# Reworking a Nanobody Interface on a Predicted Ester Cyclase

The target is a predicted ester cyclase from Halobacteria, and the sequence shown may be one domain of it. The binder is a nanobody of 118 residues. Every structure here is a computer model, and every verdict on binding comes from scoring such models, not from experiment. Both chains are numbered sequentially from their first residue.

Target sequence: MIIPENERLVRDFVADVLNDKRYDAITEYCHEDVVMHRPGDVDEVGLDAYIEHYRHLHRAFPDFHATIEDALADGDRVGLRLALTGTHEGELLGRAPTGTSVSFSAQIIYRLSDGRIAEEWHESDRLGLLRQLSAL

Starting binder sequence: QVQLVESGGGLVQAGGSLRLSCAASRSGVKILLMGWYRQAPGKQRELVADIFIFGNAYYADSVKGRFTIARDNAKNTAYLQMNSLKPEDTAVYYCNAVPDDRIDPGLWGQGTQVTVSS

Folding the sequences together gives this model.
């Protein structure tokens, strides 16, 4: 089976940055002015914001892992369905770590330009995450 | 764009009480978590209390038994009843609301000064 080049790039990005926490690699995968779309609020722009997003995530869940469950590529777009896991070992939403293992899902659409990520649209099961952290 | 409207606060003697309120400007927006952080001069902002849309509440150890948080989901409004106030509770209190589609910090109020004199 042949994996489209854009899909391969996004799969490698997930492995290197999300899973292996190689923030220096983000400049190899993303445009300098990459846009992170935030539902209901202001989009974030630039590599620093993108890196800081993942630093927050990895601080709260040092063993964070994203498993790609589905991938679809069409033209300049790649869509992923992700299974996300981690152990709550750092501060999150003002709360001290609980040691609780969590599992939740996300879906991300990436748009690529000239072999690099230019935009992403991200949705995740935040309600499920908060329920697992005993915020309920 | 959703905005938070804060009220309450002020100056009170130790042992006194204050009630803070925070309303989202649009009642149709689902707010997963609502609560207050506080920041004293020279200190980091800390979570005081928050309340989940389903009614589960969290309290920092320093305020348990003295503070009570509640929310009215129909009005997208949270209330923080602060009893038995201590000088150590003096801080700027920031309303925080986390919409149902994200896990990072969401919306912040402009802050309300609470001063507890000895």
């Amino acid at each position: 089976m042949i994996i489209p080049e854009n899909e391969r790039l996004v799969r490698d990005f997930v492995a290197d940055v999300l899973n292996d926490k190689r923030y220096d690699a983000i400049t190899e995968y993303c445009h300098e002015d990459v846009v992170m779309h935030r539902p209901g609020d202001v989009d974030e722009v630039g590599l620093d914001a993108y890196i800081e997003h993942y630093r927050h995530l990895h601080r709260a869940f040092p063993d964070f892992h994203a498993t790609i469950e589905d991938a679809l590529a069409d033209g300049d777009r790649v869509g992923l369905r992700l299974a996300l896991t981690g152990t709550h070992e750092g501060e999150l939403l003002g709360r001290a770590p609980t040691g609780t293992s969590v599992s939740f899902s996300a879906q991300i659409i990436y748009r690529l330009s000239d072999g690099r990520i230019a935009e992403e649209w991200h949705e995740s099961d935040r309600l499920g995450l908060l329920r697992q952290l005993s915020a309920l | 764009q959703v905005q938070l409207v804060e009220s309450g606060g002020g100056l009170v003697q130790a042992g006194g009480s204050l009630r803070l309120s925070c309303a989202a400007s649009r009642s149709g927006v689902k707010i997963l978590l609502m609560g207050w952080y506080r920041q004293a001069p020279g200190k980091q902002r800390e979570l005081v209390a928050d309340i989940f849309i389903f009614g589960n509440a969290y309290y920092a150890d320093s305020v348990k038994g003295r503070f009570t948080i509640a929310r009215d989901n129909a009005k997208n409004t949270a209330y923080l009843q602060m009893n038995s106030l201590k000088p150590e509770d003096t801080a700027v209190y920031y309303c925080n609301a986390v919409p149902d589609d994200r896990i990072d910090p969401g919306l912040w109020g402009q802050g309300t000064q609470v001063t507890v004199s000895s």

In the starting model, the nanobody lies against target helices that carry Arg126, Leu127, Leu130 and Leu136, and against loops around Arg38 and Leu93. From the binder's first loop, Leu32 packs against Arg126, Leu127 and Leu130. In the second loop, Phe52 and Phe54 cover the target's leucines, while Asp50 forms a salt bridge with Arg95. In the third loop, Ile103 packs against Leu57, Arg126 and Leu129. Its neighbour Asp101 touches Pro39 but sits near Glu123, a like charge, and Arg102 likewise lies close to the target's Arg38.

Each mutant below is compared with the best design so far.

## 1. Asp104Tyr

Asp104, in the binder's third loop, makes only marginal contact with the target's Leu93. The substitution trades a small, charged side chain for a large aromatic one.

If the binder is given Asp104Tyr, it will likely bind the target worse. The starting design is kept. The model settles on no reliable interface for Tyr104, so the contacts do not explain the result.

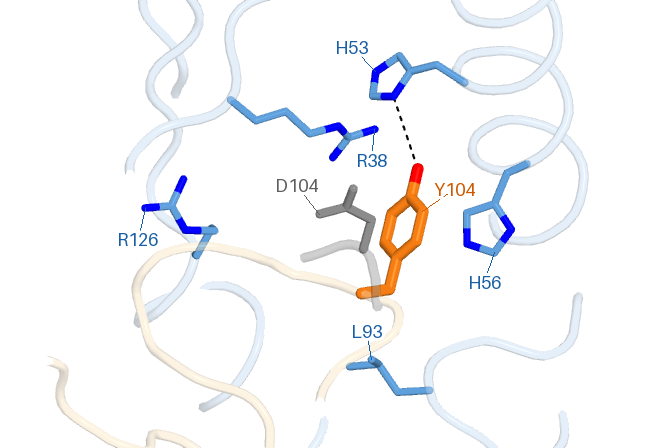
Close-up of Asp104Tyr, with the old side chain in gray, the new one in orange and target residues, including His56, Leu93 and Arg126, in blue. The close-ups each come from a single predicted structure, whose polar contacts are dashed; only those that persist from model to model count as bonds in the text.

## 2. Val98Gly

Val98, at the base of the third loop, has no steady contact with the target. Glycine removes its side chain altogether.

Relative to the best design so far, Val98Gly is predicted to make the interaction with the target weaker, and it is not carried forward. No trustworthy new interface emerges. As glycine is the most flexible residue, a looser loop is a possible cause.

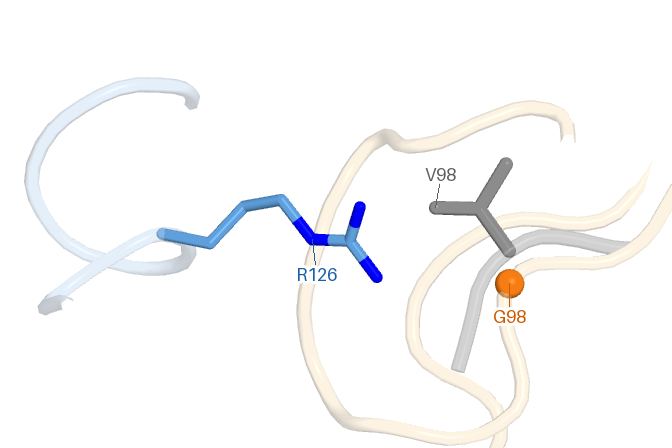
Close-up of Val98Gly, laid onto the earlier design's pose, with the target's Arg126.

## 3. Phe52Leu/Asp101Ser/Ile103Phe

Three substitutions arrive together. Phe52 packs against the target's Leu130 and Leu136, Asp101 touches Pro39 near Glu123, and Ile103 packs against Leu57, Arg126 and Leu129.

Put simply, this trio is predicted to make the binder stick to the target more tightly, and all three substitutions are carried forward. Leu52 keeps Leu130. Ser101 hydrogen-bonds to Asp41 and, through its backbone, to Arg38. Phe103 retains Arg126 and Leu129, and its backbone hydrogen-bonds to His56. Removing a negative charge from beside Glu123 probably helps, but the gain cannot be divided among the three.

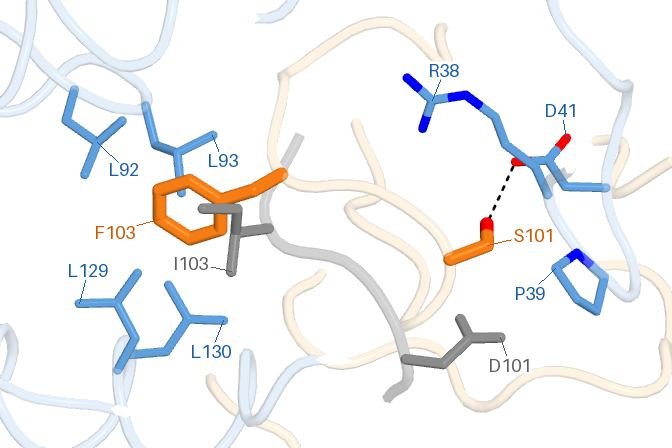
Close-up of Ile103Phe and Asp101Ser, with target residues including Arg38, Asp41, Leu129 and Leu130.

## 4. Gly106Ala

Gly106 lies near the end of the third loop and has no steady contact with the target. Alanine adds a single methyl group.

With Gly106Ala, the binder may well bind the target far less avidly, so glycine stays. The model offers no dependable interface. Since the residue does not touch the target, the likelier problem is the loop's own shape, which may need glycine's freedom.

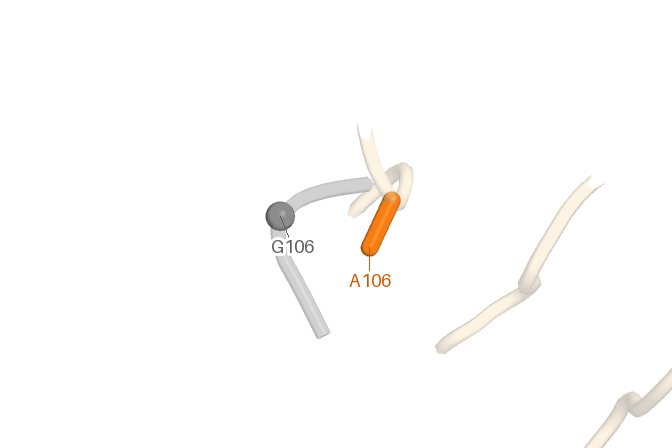
Close-up of Gly106Ala, laid onto the earlier design's pose, with no target residue near enough to be drawn.

## 5. Leu32Glu/Asn56His/Arg102Ser

Leu32 packs against the target's Arg126, Leu127 and Leu130. Asn56, in the second loop, has no steady contact. Arg102 now forms a salt bridge with Asp41, though it still lies against the like-charged Arg38.

Should these three substitutions be adopted, the target is predicted to be held much more weakly, and none is kept. The new contacts cannot be read with confidence. Placing a charge among leucines and losing the partner of Asp41 are both plausible faults, but the mutant does not separate them.

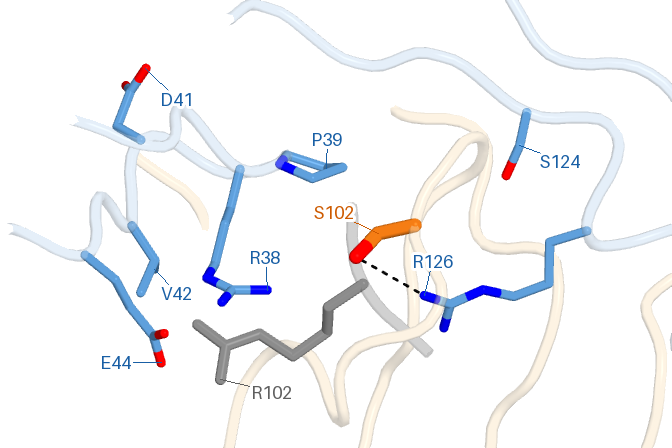
Close-up of Arg102Ser, with target residues including Arg38, Asp41, Glu44 and Arg126.

## 6. Phe54Val/Val98Lys/Asp100Asn

Phe54 packs against the target's Leu127 and Arg131. Val98 only grazes Leu93, and the backbone of Asp100 hydrogen-bonds to Arg126.

The predicted effect of Phe54Val/Val98Lys/Asp100Asn is strongly unfavorable for binding, and the best design so far is unchanged. No clear interface replaces the old one. Valine offers less surface than phenylalanine, which may contribute, but the blame cannot be assigned to one position.

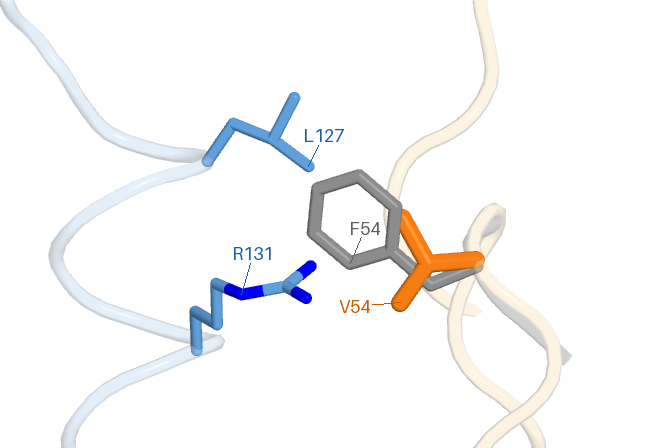
Close-up of Phe54Val, laid onto the earlier design's pose, with the target's Leu127 and Arg131.

## 7. Arg102Asp

Here Arg102 changes alone. It bridges to the target's Asp41 while packing against Arg38, and aspartate reverses its charge.

If the binder is given Arg102Asp, it will likely bind the target much worse, so arginine remains. The modelled interface is no longer reliable. The probable reason is charge: an aspartate here would face Asp41 with repulsion instead of attraction, and the nearby Arg38 evidently does not make up for it.

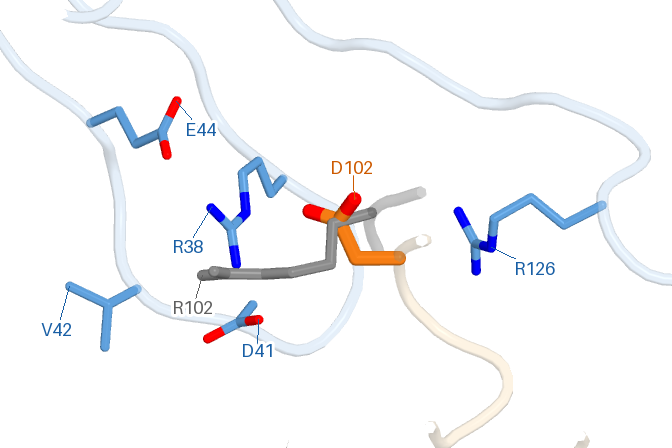
Close-up of Arg102Asp, with target residues including Arg38, Asp41, Glu44 and Arg126.

## 8. Leu32Gln/Leu52Ser/Asp100Met

Leu32 packs against the target's Arg126, Leu127 and Leu130, and Leu52 against Leu130. The backbone of Asp100 hydrogen-bonds to Arg126.

Relative to the best design so far, this combination is predicted to make the interaction with the target much weaker, and it is set aside. No settled set of contacts appears. Two greasy side chains become polar beside the target's leucines, a likely but unproven cause, since Asp100 changes too.

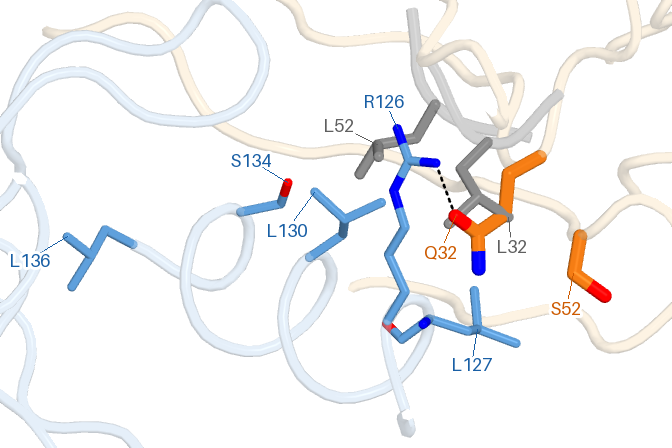
Close-up of Leu32Gln and Leu52Ser, with target residues including Arg126, Leu127 and Leu130.

## 9. Leu32Phe/Ser101Thr/Arg102Lys

These substitutions are milder in character. Leu32 stays hydrophobic against Arg126, Leu127 and Leu130, Ser101 keeps a hydroxyl near Arg38 and Asp41, and Arg102 keeps its positive charge opposite Asp41.

Put simply, the trio is predicted to make this binder stick to the target far less tightly, and the previous residues stay. The model gives no firm picture of the new side chains. Each preserves the broad chemistry, so size or shape may matter, but the contacts do not say where.

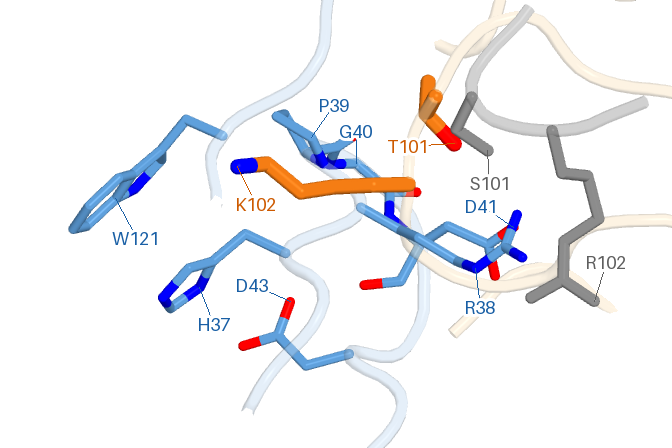
Close-up of Arg102Lys and Ser101Thr, laid onto the earlier design's pose, with target residues including Arg38, Pro39 and Asp41.

## 10. Leu52Tyr

Leu52, in the second loop, packs against the target's Leu130. Tyrosine is larger and carries a hydroxyl.

With Leu52Tyr, the binder may well bind the target much less avidly, and leucine is retained. The interface is not modelled with any certainty. The extra bulk, the polar hydroxyl or both may suit this greasy spot poorly.

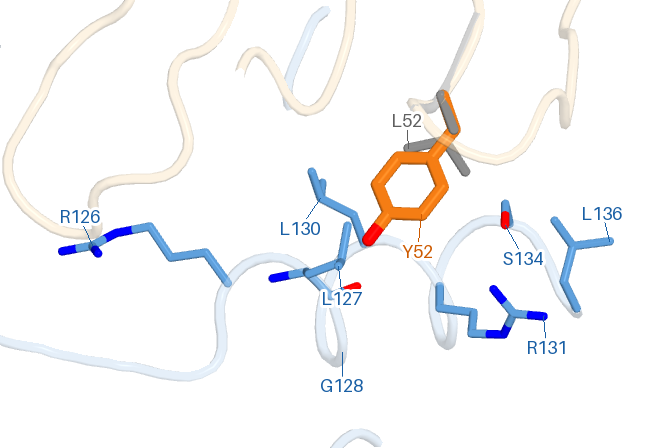
Close-up of Leu52Tyr, laid onto the earlier design's pose, with target residues including Leu127, Leu130 and Arg131.

## 11. Tyr58Phe

Tyr58, at the edge of the second loop, packs against the target's Arg95. Phenylalanine differs only in lacking the hydroxyl.

Should Tyr58Phe be adopted, the target is predicted to be held more weakly, so tyrosine stays. Phe58 still packs against Arg95, and the binder's Phe54 gains Leu130, but Leu47 loses Gly94. The missing hydroxyl is presumably responsible, although no contact shows how.

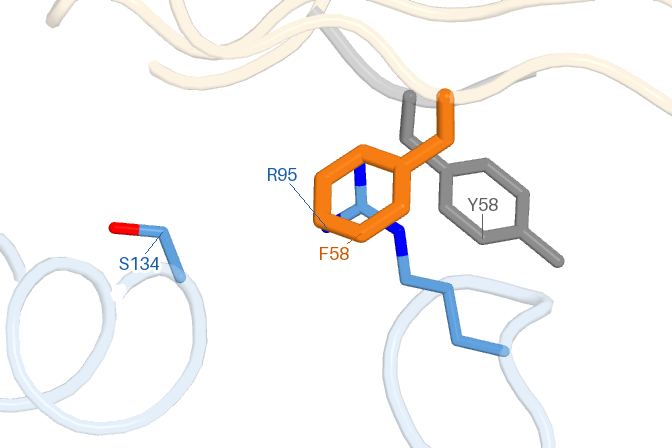
Close-up of Tyr58Phe, with the target's Arg95 and Ser134.

## 12. Phe54Asp

Phe54 packs against the target's Leu127 and Arg131. Aspartate replaces this large aromatic with a small negative charge.

The predicted effect of Phe54Asp is favorable for binding, and the substitution is carried forward. Asp54 forms a salt bridge with Arg131. Elsewhere, Leu52 now reaches Leu127, and the backbone of Ser101 hydrogen-bonds to Arg126. The opposite charge facing Arg131 probably outweighs the lost aromatic surface.

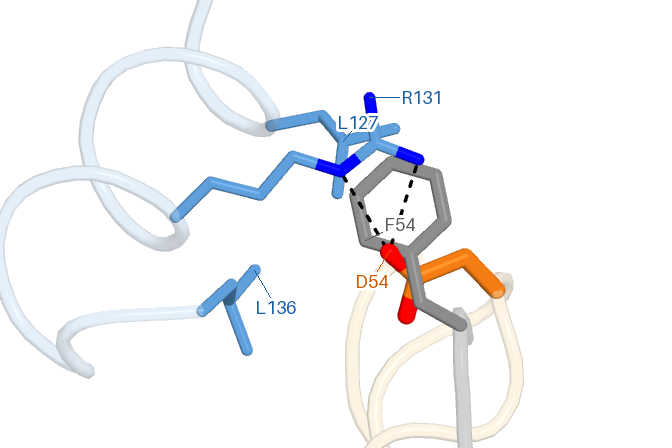
Close-up of Phe54Asp, with the target's Leu127, Arg131 and Leu136.

## 13. Ser101Tyr

Ser101 hydrogen-bonds to the target's Asp41, packs against Arg38, and uses its backbone to hydrogen-bond to Arg38 and Arg126.

If the binder is given Ser101Tyr, it will likely bind the target worse, and serine is kept. The binder shifts in the model. Tyr101 only packs against Arg38, and Asp54 no longer packs against Arg131, though Asp100 gains a salt bridge with Arg126. Tyrosine is probably too bulky to keep serine's hydrogen bonds.

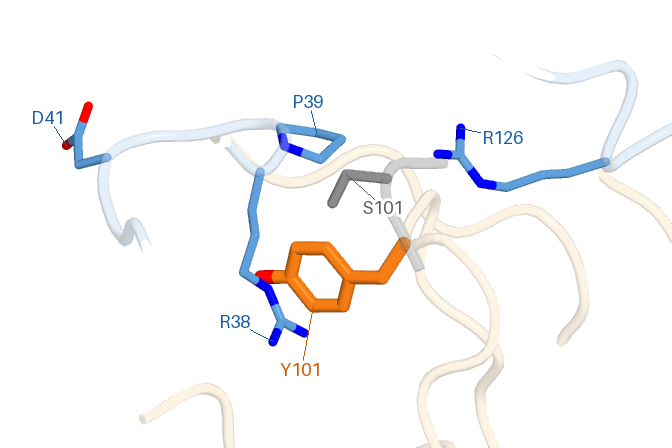
Close-up of Ser101Tyr, with the target's Arg38, Pro39, Asp41 and Arg126.

## 14. Asp54Tyr/Asp100Thr/Asp104Thr

Asp54 bridges to the target's Arg131, the backbone of Asp100 hydrogen-bonds to Arg126, and Asp104 now packs against His56.

Relative to the best design so far, the triple substitution is predicted to make the interaction with the target much weaker, and all three aspartates stay. No convincing interface forms. Three negative charges vanish near a target surface rich in arginine, which may be costly, but their separate shares are unknown.

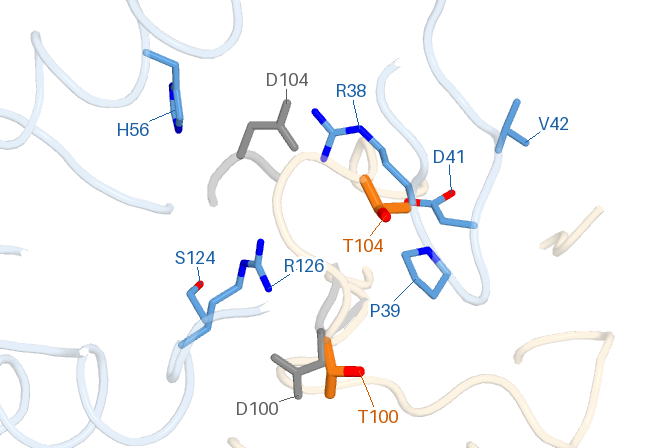
Close-up of Asp100Thr and Asp104Thr, laid onto the earlier design's pose, with target residues including Arg38, His56 and Arg126.

## 15. Asp104Ser

Asp104 packs against the target's His56. Serine is smaller and uncharged.

Put simply, Asp104Ser is predicted to make this binder stick to the target less tightly, so aspartate remains. Ser104 has no steady contact. Asp100 gains a salt bridge with Arg126, but Leu33 and Tyr37 lose Leu93, and Leu47 loses Gly94. Serine is probably too small to hold on to His56.

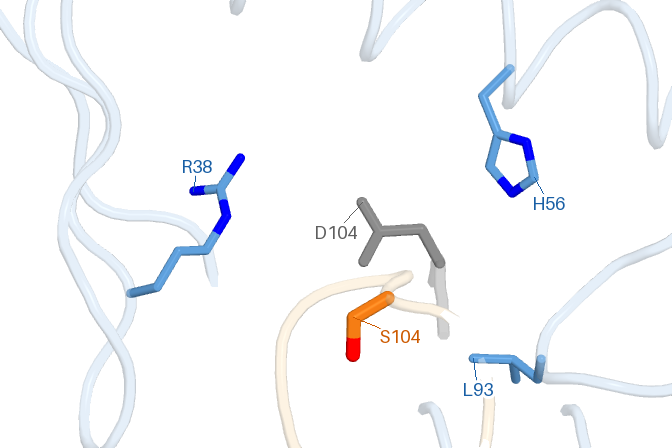
Close-up of Asp104Ser, with the target's Arg38, His56 and Leu93.

## 16. Tyr58Phe/Asp100Glu/Arg102Asn

Tyr58 packs against the target's Arg95, the backbone of Asp100 hydrogen-bonds to Arg126, and Arg102 bridges to Asp41 beside Arg38.

With these three substitutions, the binder may well bind the target far less avidly, and none is carried forward. Asn102 hydrogen-bonds to Arg126 and Asp104 bridges to Arg38, yet Phe58 and Glu100 make only slight contact. Neutral asparagine cannot replace the salt bridge to Asp41, a likely part of the loss among three changes.

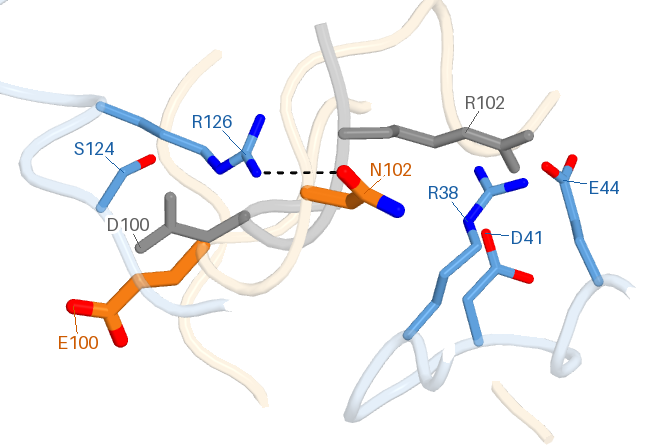
Close-up of Arg102Asn and Asp100Glu, with target residues including Arg38, Asp41, Glu44 and Arg126.

## 17. Asp104Tyr

The first mutant's substitution returns, now alongside Leu52, Asp54, Ser101 and Phe103. Asp104 packs against the target's His56.

Should Asp104Tyr be adopted here, the target is predicted to be held more tightly, and the substitution is carried forward. Tyr104 also packs against His56, Ser101 packs against Asp41, and Phe103 gains Leu130, while Leu33 loses Leu93 and Ser101 loses Arg38. A broad aromatic ring plausibly suits His56, but only in this altered setting.

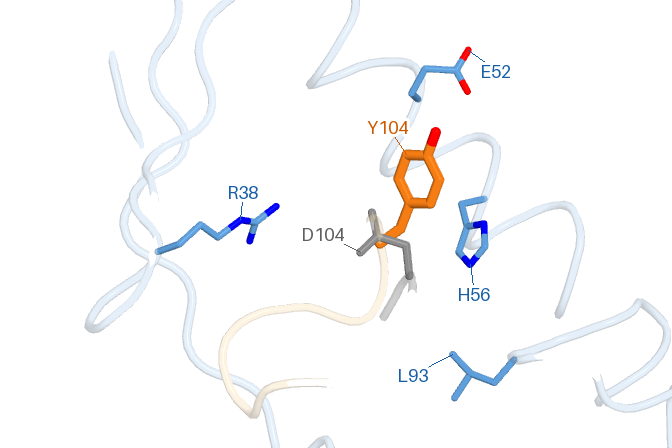
Close-up of Asp104Tyr, with the target's Arg38, Glu52, His56 and Leu93.

## The final design

The last mutant is the best overall. It differs from the start by Phe52Leu, Phe54Asp, Asp101Ser, Ile103Phe and Asp104Tyr, and its predicted binding is far better, with moderate confidence in the modelled interface.

Final binder sequence: QVQLVESGGGLVQAGGSLRLSCAASRSGVKILLMGWYRQAPGKQRELVADILIDGNAYYADSVKGRFTIARDNAKNTAYLQMNSLKPEDTAVYYCNAVPDSRFYPGLWGQGTQVTVSS

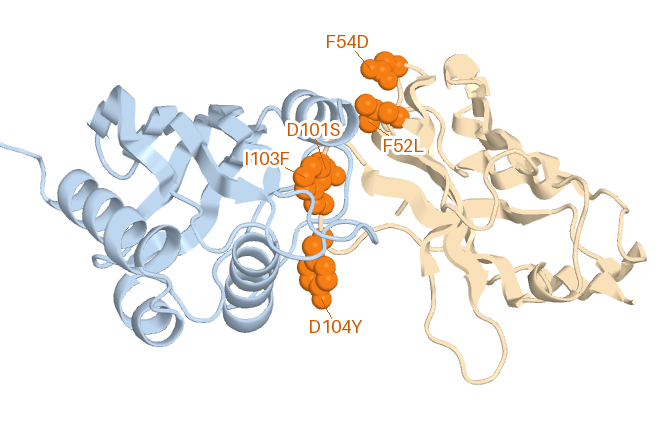
The whole final complex, with the target in pale blue, the binder in pale orange and the side chains that differ from the start as orange spheres.

## What this target wants from a binder

The predictions favor greasy side chains over the target's helical leucines. Leu52 is the better supported case, because tyrosine alone fares much worse there. Leu32 sits at the centre of the same patch, but its replacements were only tried in company, so its importance is likely rather than shown. Phe103 packs well against Arg126, Leu129 and Leu130, though it arrived with two other changes.

Around this patch, the predictions favor matched charges. Position 54 suits an aspartate facing Arg131, and position 102 an arginine facing Asp41, where reversing the charge alone is heavily penalized. Asp50 pairs with Arg95 throughout but was never varied.

Position 101 favors a small serine over tyrosine, and position 58 favors tyrosine over phenylalanine. Position 104 depends on context: tyrosine is disfavored in the starting design and favored in the later one, while serine loses His56. At position 100, every replacement came with others, so aspartate is only the cautious choice.

What to avoid, on these predictions, is polarity among the leucines, a negative charge facing Asp41, and casual changes to Val98 or Gly106, which matter despite touching the target little or not at all.